The target is a polymerase beta nucleotidyltransferase domain-containing protein from Campylobacterota.

Target sequence: MINKNIIIQELKNIKPLYEKEGIILVGLFGSYAQDKQHQFSDIDIAYKMDYKKFSQKYKDGFSKLLRIDAIKNELTDRFKTRVDLVPDENKKLFDRLLYV

Starting nanobody (VHH) sequence: ELQLVESGGGLVQAGGSLTVSCAASGRTDNINTIGWSRQAPGKERELVAGINSGGSITYADSVKGRFTISRDNAKNTLYLQMNSLKPEDTAMYYCAADQIRYGPSGPIIEYFYWGQGTQVTVSG

Predicted starting complex, target first:
């Protein structure tokens, strides 16, 4: 039902909202990016953190943990499919990353 | 990478005690903060207790004096001793941690890890 094209379009639409708090959505990878998803596949999203901007509101590690978890839940609600957020460290190989 | 697995949840009567554990495996170095959160049905996930890299401990007001967080570095295990349990403590208890990689100008990247949770149910 939901496919990579729909996911990418929606991520592009919401990307500016998360950037305001310092979370930059980079792209889609994993099974959905490769059209290999099944009923229980997670939607895998790569992101970057603007540490200075994000730390303005979320000043310690646990407050950041809670906010990142909340963003995962917001995206899960939007796509009606479990979302996993993975930091993009440039050196990590993402399988067929589709940029947002 | 870092994996967190909770255990020790169960059913306990009000006023009772229970200890939950979180086994950390994989890359356990450079943990910045590690701690416990909880989520009751229909409620948002909340902090219960945490330990930062300097050893400073924080508790939520709702659990102060009743809960004790501790850590066994030799076993890479985090504990939450819960005493004087109340029905309001009923929740899924999650272990969580972050790791920070630093560069010359400060943090470069931060990784966040969550366990799958262990259920604590307080009856009566």
């Amino acid at each position: 039902m939901i496919n990579k094209n729909i996911i990418i379009q929606e991520l592009k639409n919401i990307k500016p909202l998360y950037e305001k708090e310092g979370i930059i959505l980079v792209g889609l990878f994993g099974s959905y990016a490769q059209d290999k998803q099944h009923q229980f596949s997670d939607i895998d999203i790569a992101y970057k953190m603007d540490y200075k901007k994000f730390s303005q509101k979320y000043k310690d590690g646990f407050s950041k943990l809670l906010r990142i978890d909340a963003i995962k839940n917001e995206l899960t609600d939007r796509f009606k499919t479990r979302v996993d957020l993975v930091p993009d460290e440039n050196k990590k190989l993402f399988d067929r990353l589709l940029y947002v | 990478e870092l994996q967190l697995v909770e255990s020790g949840g169960g059913l306990v009567q009000a006023g009772g005690s229970l200890t939950v554990s979180c086994a950390a495996s994989g890359r356990t170095d450079n943990i910045n903060t590690i701690g416990w959160s909880r989520q009751a049905p229909g409620k948002e996930r909340e902090l219960v207790a945490g330990i930062n890299s300097g050893g400073s401990i924080t508790y939520a007001d709702s659990v102060k004096g009743r809960f004790t967080i501790s850590r066994d570095n030799a076993k890479n295990t985090l504990y939450l001793q819960m005493n004087s349990l109340k029905p309001e403590d009923t929740a899924m208890y999650y272990c969580a941690a972050d790791q920070i990689r630093y560069g010359p100008s400060g943090p470069i990247i931060e990784y966040f890890y969550w366990g799958q949770g262990t259920q604590v149910t307080v009856s009566g």

Every structure and binding outcome described here is computed rather than measured.

The first variant of the nanobody has serine in place of Thr33 in CDR1, with isoleucine in place of Tyr111 and tyrosine in place of Phe112 in CDR3. Thr33 rests on target Phe62, Tyr111 meets target Pro87 and hydrogen-bonds to Glu89, and Phe112 lies against target Met49, Lys64, Leu65 and Ile68. Predicted binding is greatly reduced, and the starting design remains the best so far, or incumbent. No reliable pose emerges, though a lost ring at 111 or a hydroxyl in the largely nonpolar site of 112 could be responsible.

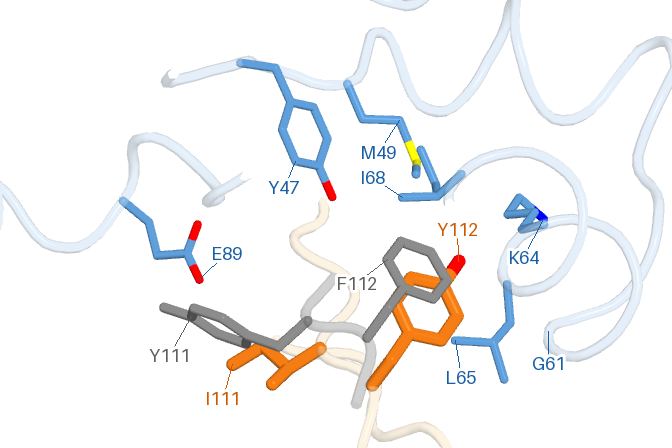
Tyrosine in place of Phe112 and isoleucine in place of Tyr111 near target Leu65 and Glu89, with old side chains gray, new ones orange and target residues blue. Only one of the repeated predictions is pictured each time, with dashes for its possible hydrogen bonds; the text goes by what most predictions agree on, which may be fewer bonds.

Histidine in place of Arg101, the CDR3 salt-bridge partner of target Glu89, is paired with valine in place of Phe112. The predicted effect is strongly negative. The complex cannot be modelled with confidence, perhaps because a positive charge and a broad hydrophobic surface disappear together.

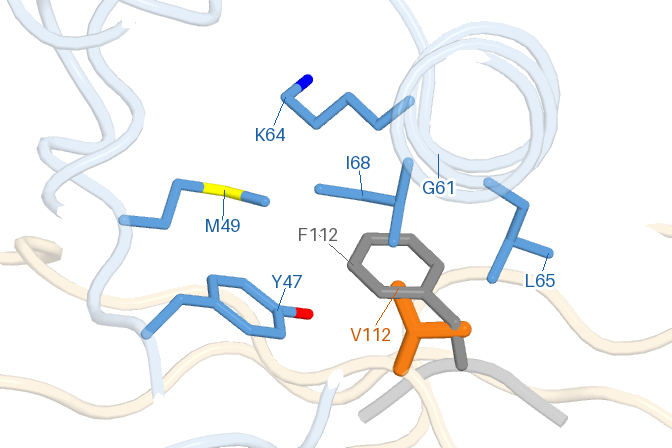
Valine in place of Phe112, near target Met49, Lys64, Leu65 and Ile68.

CDR3 next receives leucine in place of Asp98, serine in place of Gly103 and proline in place of Glu110. Both acids only graze the target, and Gly103 has no stable contact. This variant is predicted to strengthen binding and becomes the incumbent. Leu98 meets target Leu65, Pro110 meets target Met49 and Tyr51, and binder Ile108 takes over from Pro107 against that tyrosine. Exchanging carboxylates for hydrocarbon plausibly suits this nonpolar surface, although no mutation is isolated.

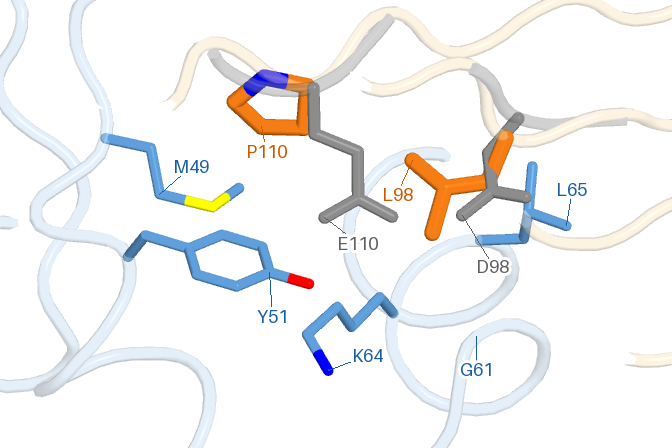
Proline in place of Glu110 and leucine in place of Asp98, near target Met49, Tyr51 and Leu65.

Glutamine in place of Leu98, which contacts target Leu65, comes with histidine in place of Pro107, which brushes target Asn90. Predicted binding is improved, and both mutations are kept. Gln98 touches the target only lightly, His107 makes no lasting contact, and framework Arg45 gains packing against target Leu66. These contacts do not readily explain the gain.

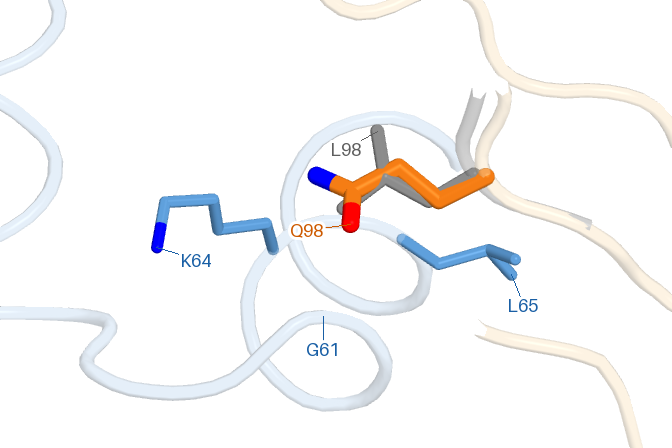
Glutamine in place of Leu98, near target Gly61, Lys64 and Leu65.

Leucine in place of Gly35, a CDR1 residue that skims target Phe62, is combined with phenylalanine in place of Tyr111, whose contacts are target Pro87 and Glu89. The pair is computed to be favorable and is carried forward. Leu35 reaches target Phe62 and Leu65, while Phe111 keeps its packing without the hydrogen bond. Binder Asn52 and Thr58 also settle against target Phe62, and binder Gln98 against target Leu65. Leucine may fill a hydrophobic gap left by glycine, but the two contributions cannot be separated.

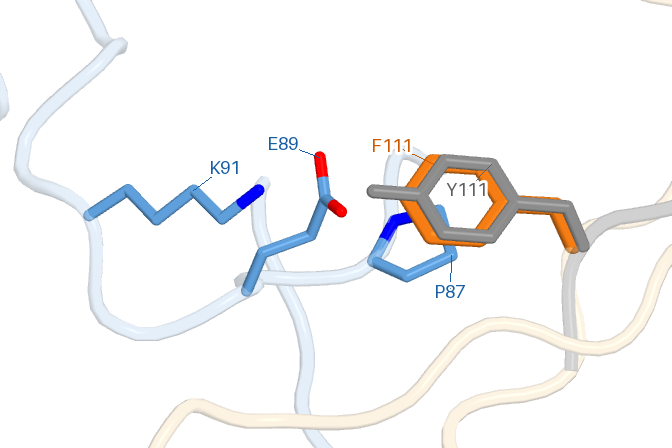
Phenylalanine in place of Tyr111, near target Pro87, Glu89 and Lys91.

Another CDR3 variant has asparagine in place of Arg101, histidine in place of Ser103 and tryptophan in place of Tyr113. Of the old residues, only Arg101 engages the target firmly, at Glu89. By the model, this variant is much less likely to bind. Asn101 loses contact and the other two remain marginal, making the missing salt bridge the likeliest cause.

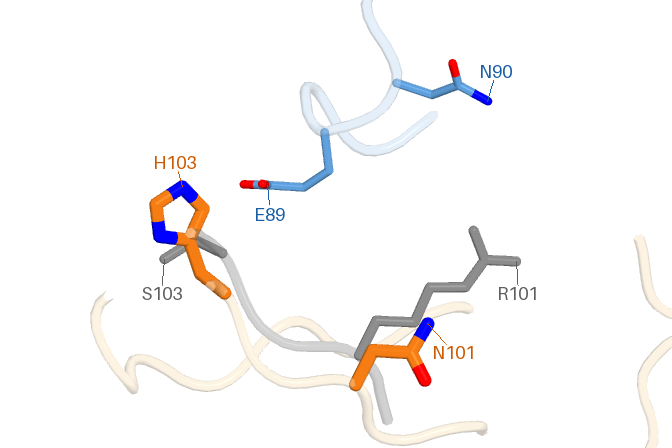
Histidine in place of Ser103 and asparagine in place of Arg101, near target Glu89 and Asn90.

In CDR1, valine in place of Thr33 and isoleucine in place of Leu35 alter residues that together cover target Gly61, Phe62 and Leu65. Predicted binding is reduced. Both positions keep their partners, but binder Gln98 slips off target Leu65, and a new hydrogen bond from framework Trp114 to target Asp69 does not compensate. Leucine's shape or threonine's hydroxyl may matter beyond simple hydrophobicity.

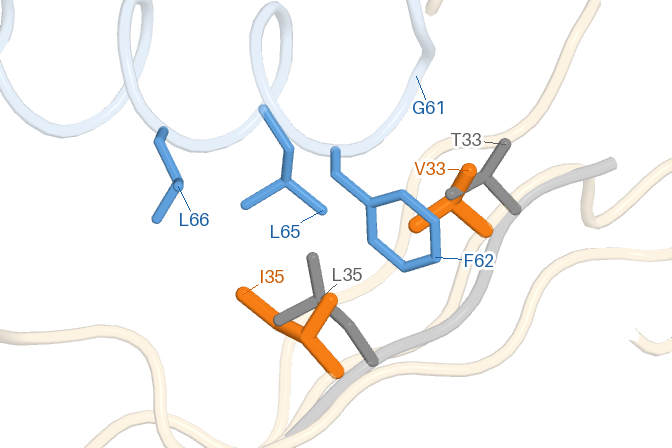
Valine in place of Thr33 and isoleucine in place of Leu35, near target Gly61, Phe62 and Leu65.

In CDR2, isoleucine in place of Gly50 and valine in place of Ile51 change residues at the edge of target Phe62. The predicted effect is negative. Neither adds packing, binder Thr33 loses its contacts, and framework Arg45 loses its salt bridge to target Asp69. A side chain at 50 may shift the nanobody on the target helix.

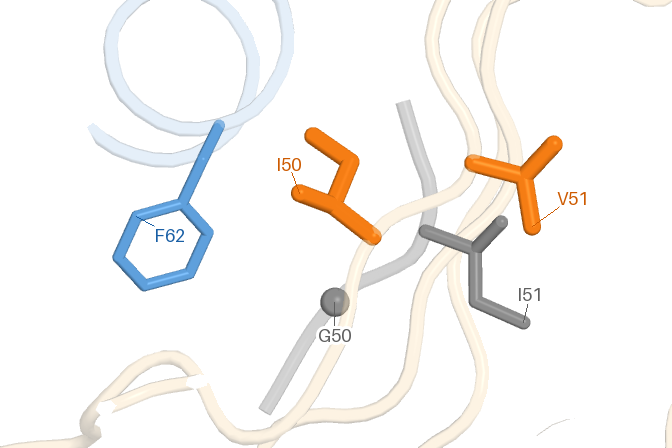
Isoleucine in place of Gly50 and valine in place of Ile51, near target Phe62.

The next variant has isoleucine in place of Leu35 and tryptophan in place of Gln98, both neighbors of target Leu65, plus methionine in place of Ile108, which rests on target Tyr51. It is predicted to weaken binding greatly. Trp98 spreads across target Tyr51, Gly61, Lys64 and Leu65, but the binder loses its Arg101 salt bridge and packing by Ala96 and, in part, Pro110. The bulky indole may displace CDR3 from a better fit.

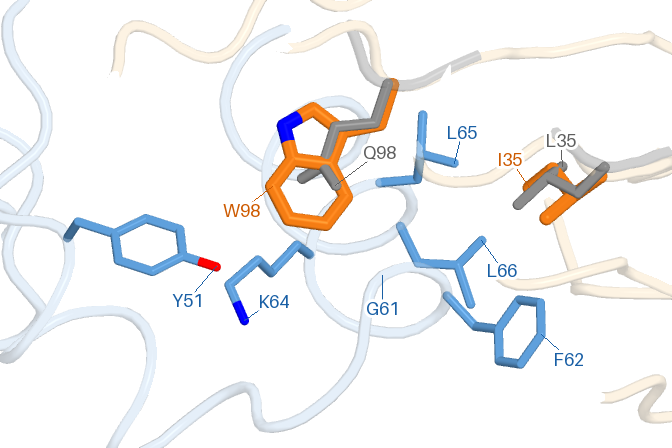
Tryptophan in place of Gln98 and isoleucine in place of Leu35, near target Tyr51, Phe62 and Leu65.

Asparagine in place of Thr33, beside target Gly61 and Phe62, accompanies isoleucine in place of Pro110, beside target Met49 and Tyr51. The combination is computed to be highly unfavorable. Asn33 retains both partners, but Ile110 misses target Met49 and binder Ile108 leaves target Tyr51. Proline's rigid ring may hold the loop against this patch.

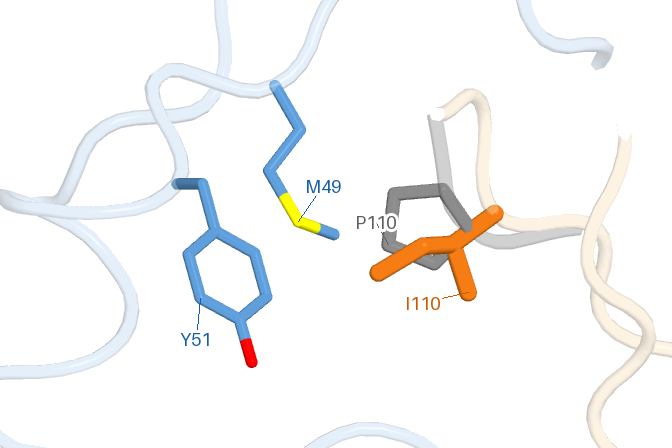
Isoleucine in place of Pro110, near target Met49 and Tyr51.

Glutamate in place of Thr58, a CDR2 contact of target Phe62, is tried with tyrosine in place of Ser103, which grazes target Glu89 and Asn90. Predicted binding is reduced. Tyr103 gains a hydrogen bond to target Glu89 and Glu58 keeps the packing, but the new carboxylate lies near target Asp60, suggesting charge repulsion.

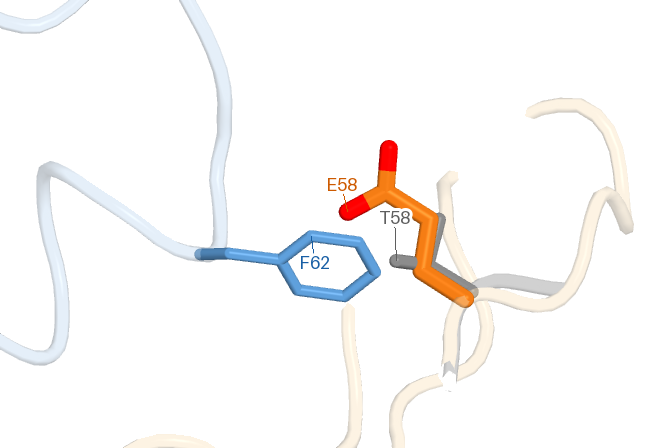
Glutamate in place of Thr58, near target Phe62.

Methionine in place of Asn52 and tyrosine in place of Ile109 alter contacts with target Phe62 and Glu89, respectively. The predicted effect is strongly negative. Both contacts persist and Tyr109 adds a hydrogen bond to target Asn90, so the contacts leave the decline unexplained.

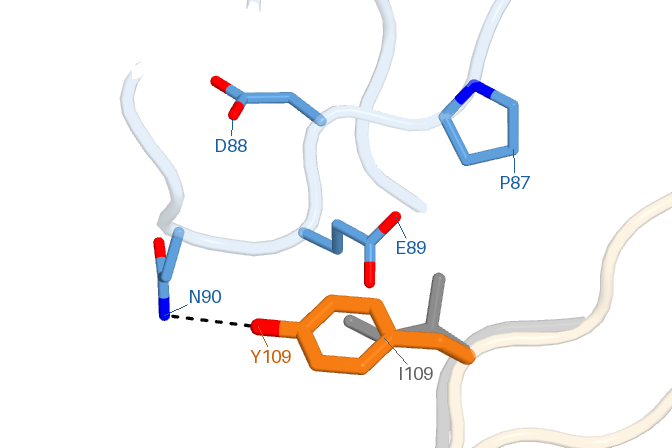
Tyrosine in place of Ile109, near target Glu89 and Asn90.

Glutamine in place of Thr33, on target Gly61 and Phe62, is joined by glycine in place of Pro104, on target Asn90. The model finds this variant far less likely to bind. Gln33 keeps its partners, but Gly104 disengages, and binder Asn52 and Gln98 lose their packing. A more flexible CDR3 or a longer side chain at 33 could be the cause.

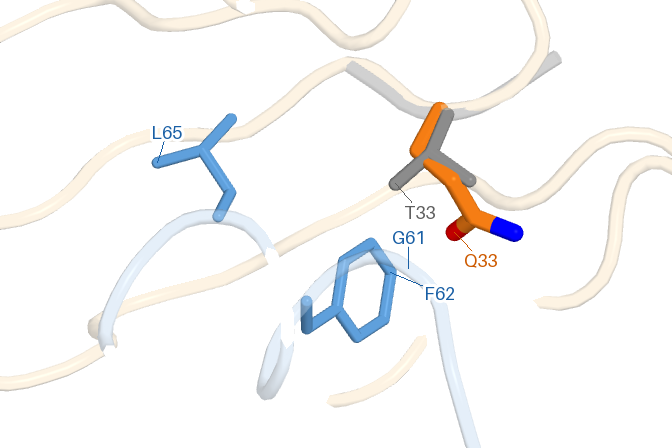
Glutamine in place of Thr33, near target Gly61, Phe62 and Leu65.

Phenylalanine in place of Ile51, isoleucine in place of Ala96 and phenylalanine in place of Ser103 come next. Only Ala96, at the base of CDR3, has a firm contact, with target Leu65. Predicted binding is sharply reduced. Crowding at 96 is conceivable, but there is no dependable pose to confirm it.

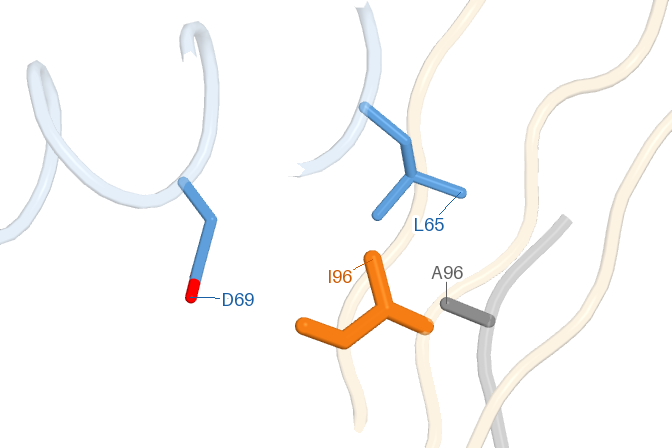
Isoleucine in place of Ala96, near target Leu65 and Asp69.

Leucine in place of Thr33 and valine in place of Ile34, both near target Phe62, accompany isoleucine in place of Phe111, which covers target Pro87 and Glu89. The set is computed to be very unfavorable. As with the earlier variant bearing Ile111, no convincing complex forms. This hints at a need for the ring, although both variants also alter Thr33.

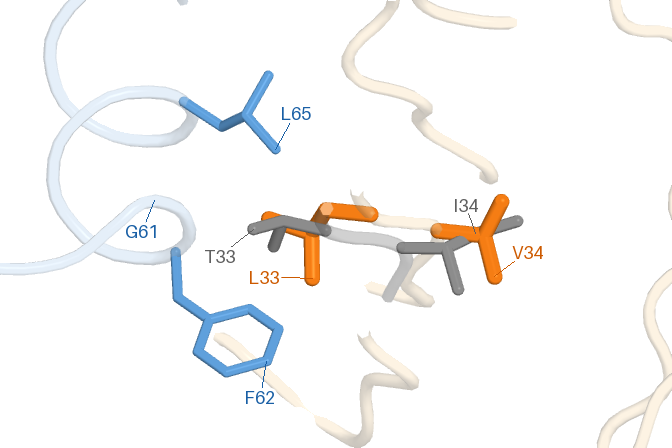
Leucine in place of Thr33 and valine in place of Ile34, near target Gly61, Phe62 and Leu65.

Aspartate in place of Gly50 and valine in place of Thr58 change a light and a firm contact with target Phe62. They are predicted to weaken binding. Neither new residue holds a contact, and the binder again loses Thr33 packing and the Arg45 salt bridge. Seeing the same losses with isoleucine and aspartate suggests that position 50 has little room for a side chain.

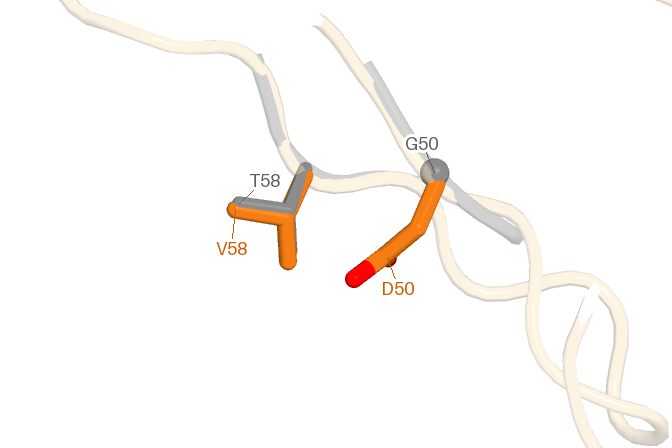
Valine in place of Thr58 and aspartate in place of Gly50, with the old binder laid onto the new pose and no target residue close enough to draw.

Serine in place of Arg101 and histidine in place of Ile109 alter two partners of target Glu89. Predicted binding is greatly reduced. His109 lies against that glutamate and hydrogen-bonds to it, while Ser101 makes no stable contact. The hydrogen bond apparently cannot replace the charge pair.

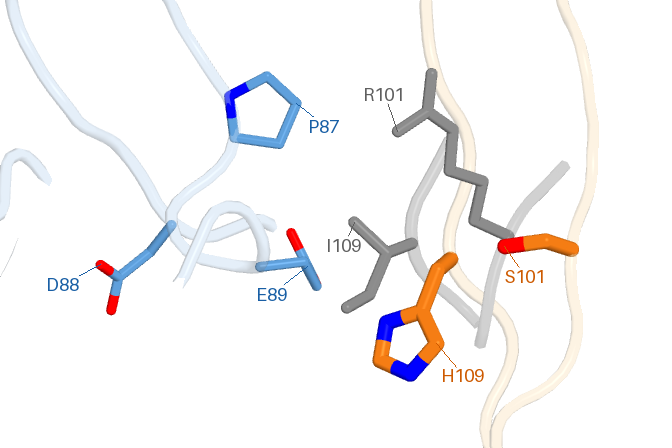
Histidine in place of Ile109 and serine in place of Arg101, near target Pro87, Asp88 and Glu89.

The best design overall is the incumbent carrying Leu35, Gln98, Ser103, His107, Pro110 and Phe111. Its interface is confidently modelled, and its predicted binding is greatly improved over the start.

Final sequence: ELQLVESGGGLVQAGGSLTVSCAASGRTDNINTILWSRQAPGKERELVAGINSGGSITYADSVKGRFTISRDNAKNTLYLQMNSLKPEDTAMYYCAAQQIRYSPSGHIIPFFYWGQGTQVTVSG

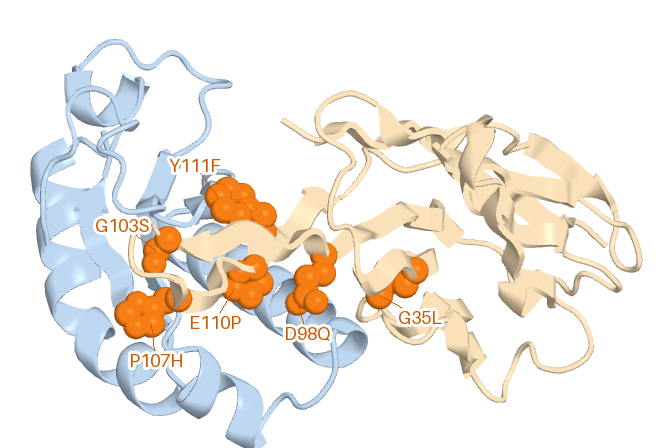
The final complex, with the target pale blue, the binder pale orange and side chains that differ from the start as orange spheres.

The predictions favor close, largely nonpolar coverage of the target helix bearing Phe62, Leu65 and Ile68. The binder supplies this through aliphatic Leu35 and Leu47, small Ala96, and aromatic Phe112 and Trp114, with compact polar Thr33, Asn52 and Thr58 around target Phe62. They also favor binder Pro110 and Ile108 on the target's Met49 and Tyr51 patch, an aromatic ring at 111 over target Pro87, and arginines at 45 and 101 to pair with target Asp69 and Glu89.

Because mutations come in groups, individual preferences remain inferences. The predictions disfavor binder variants that replace Thr33 or Arg101, give up proline at 104 or 110, add bulk at 50, 96 or 98, or bring an acid near target Asp60. Extra hydrogen bonds or broader packing do not improve predicted binding in these variants.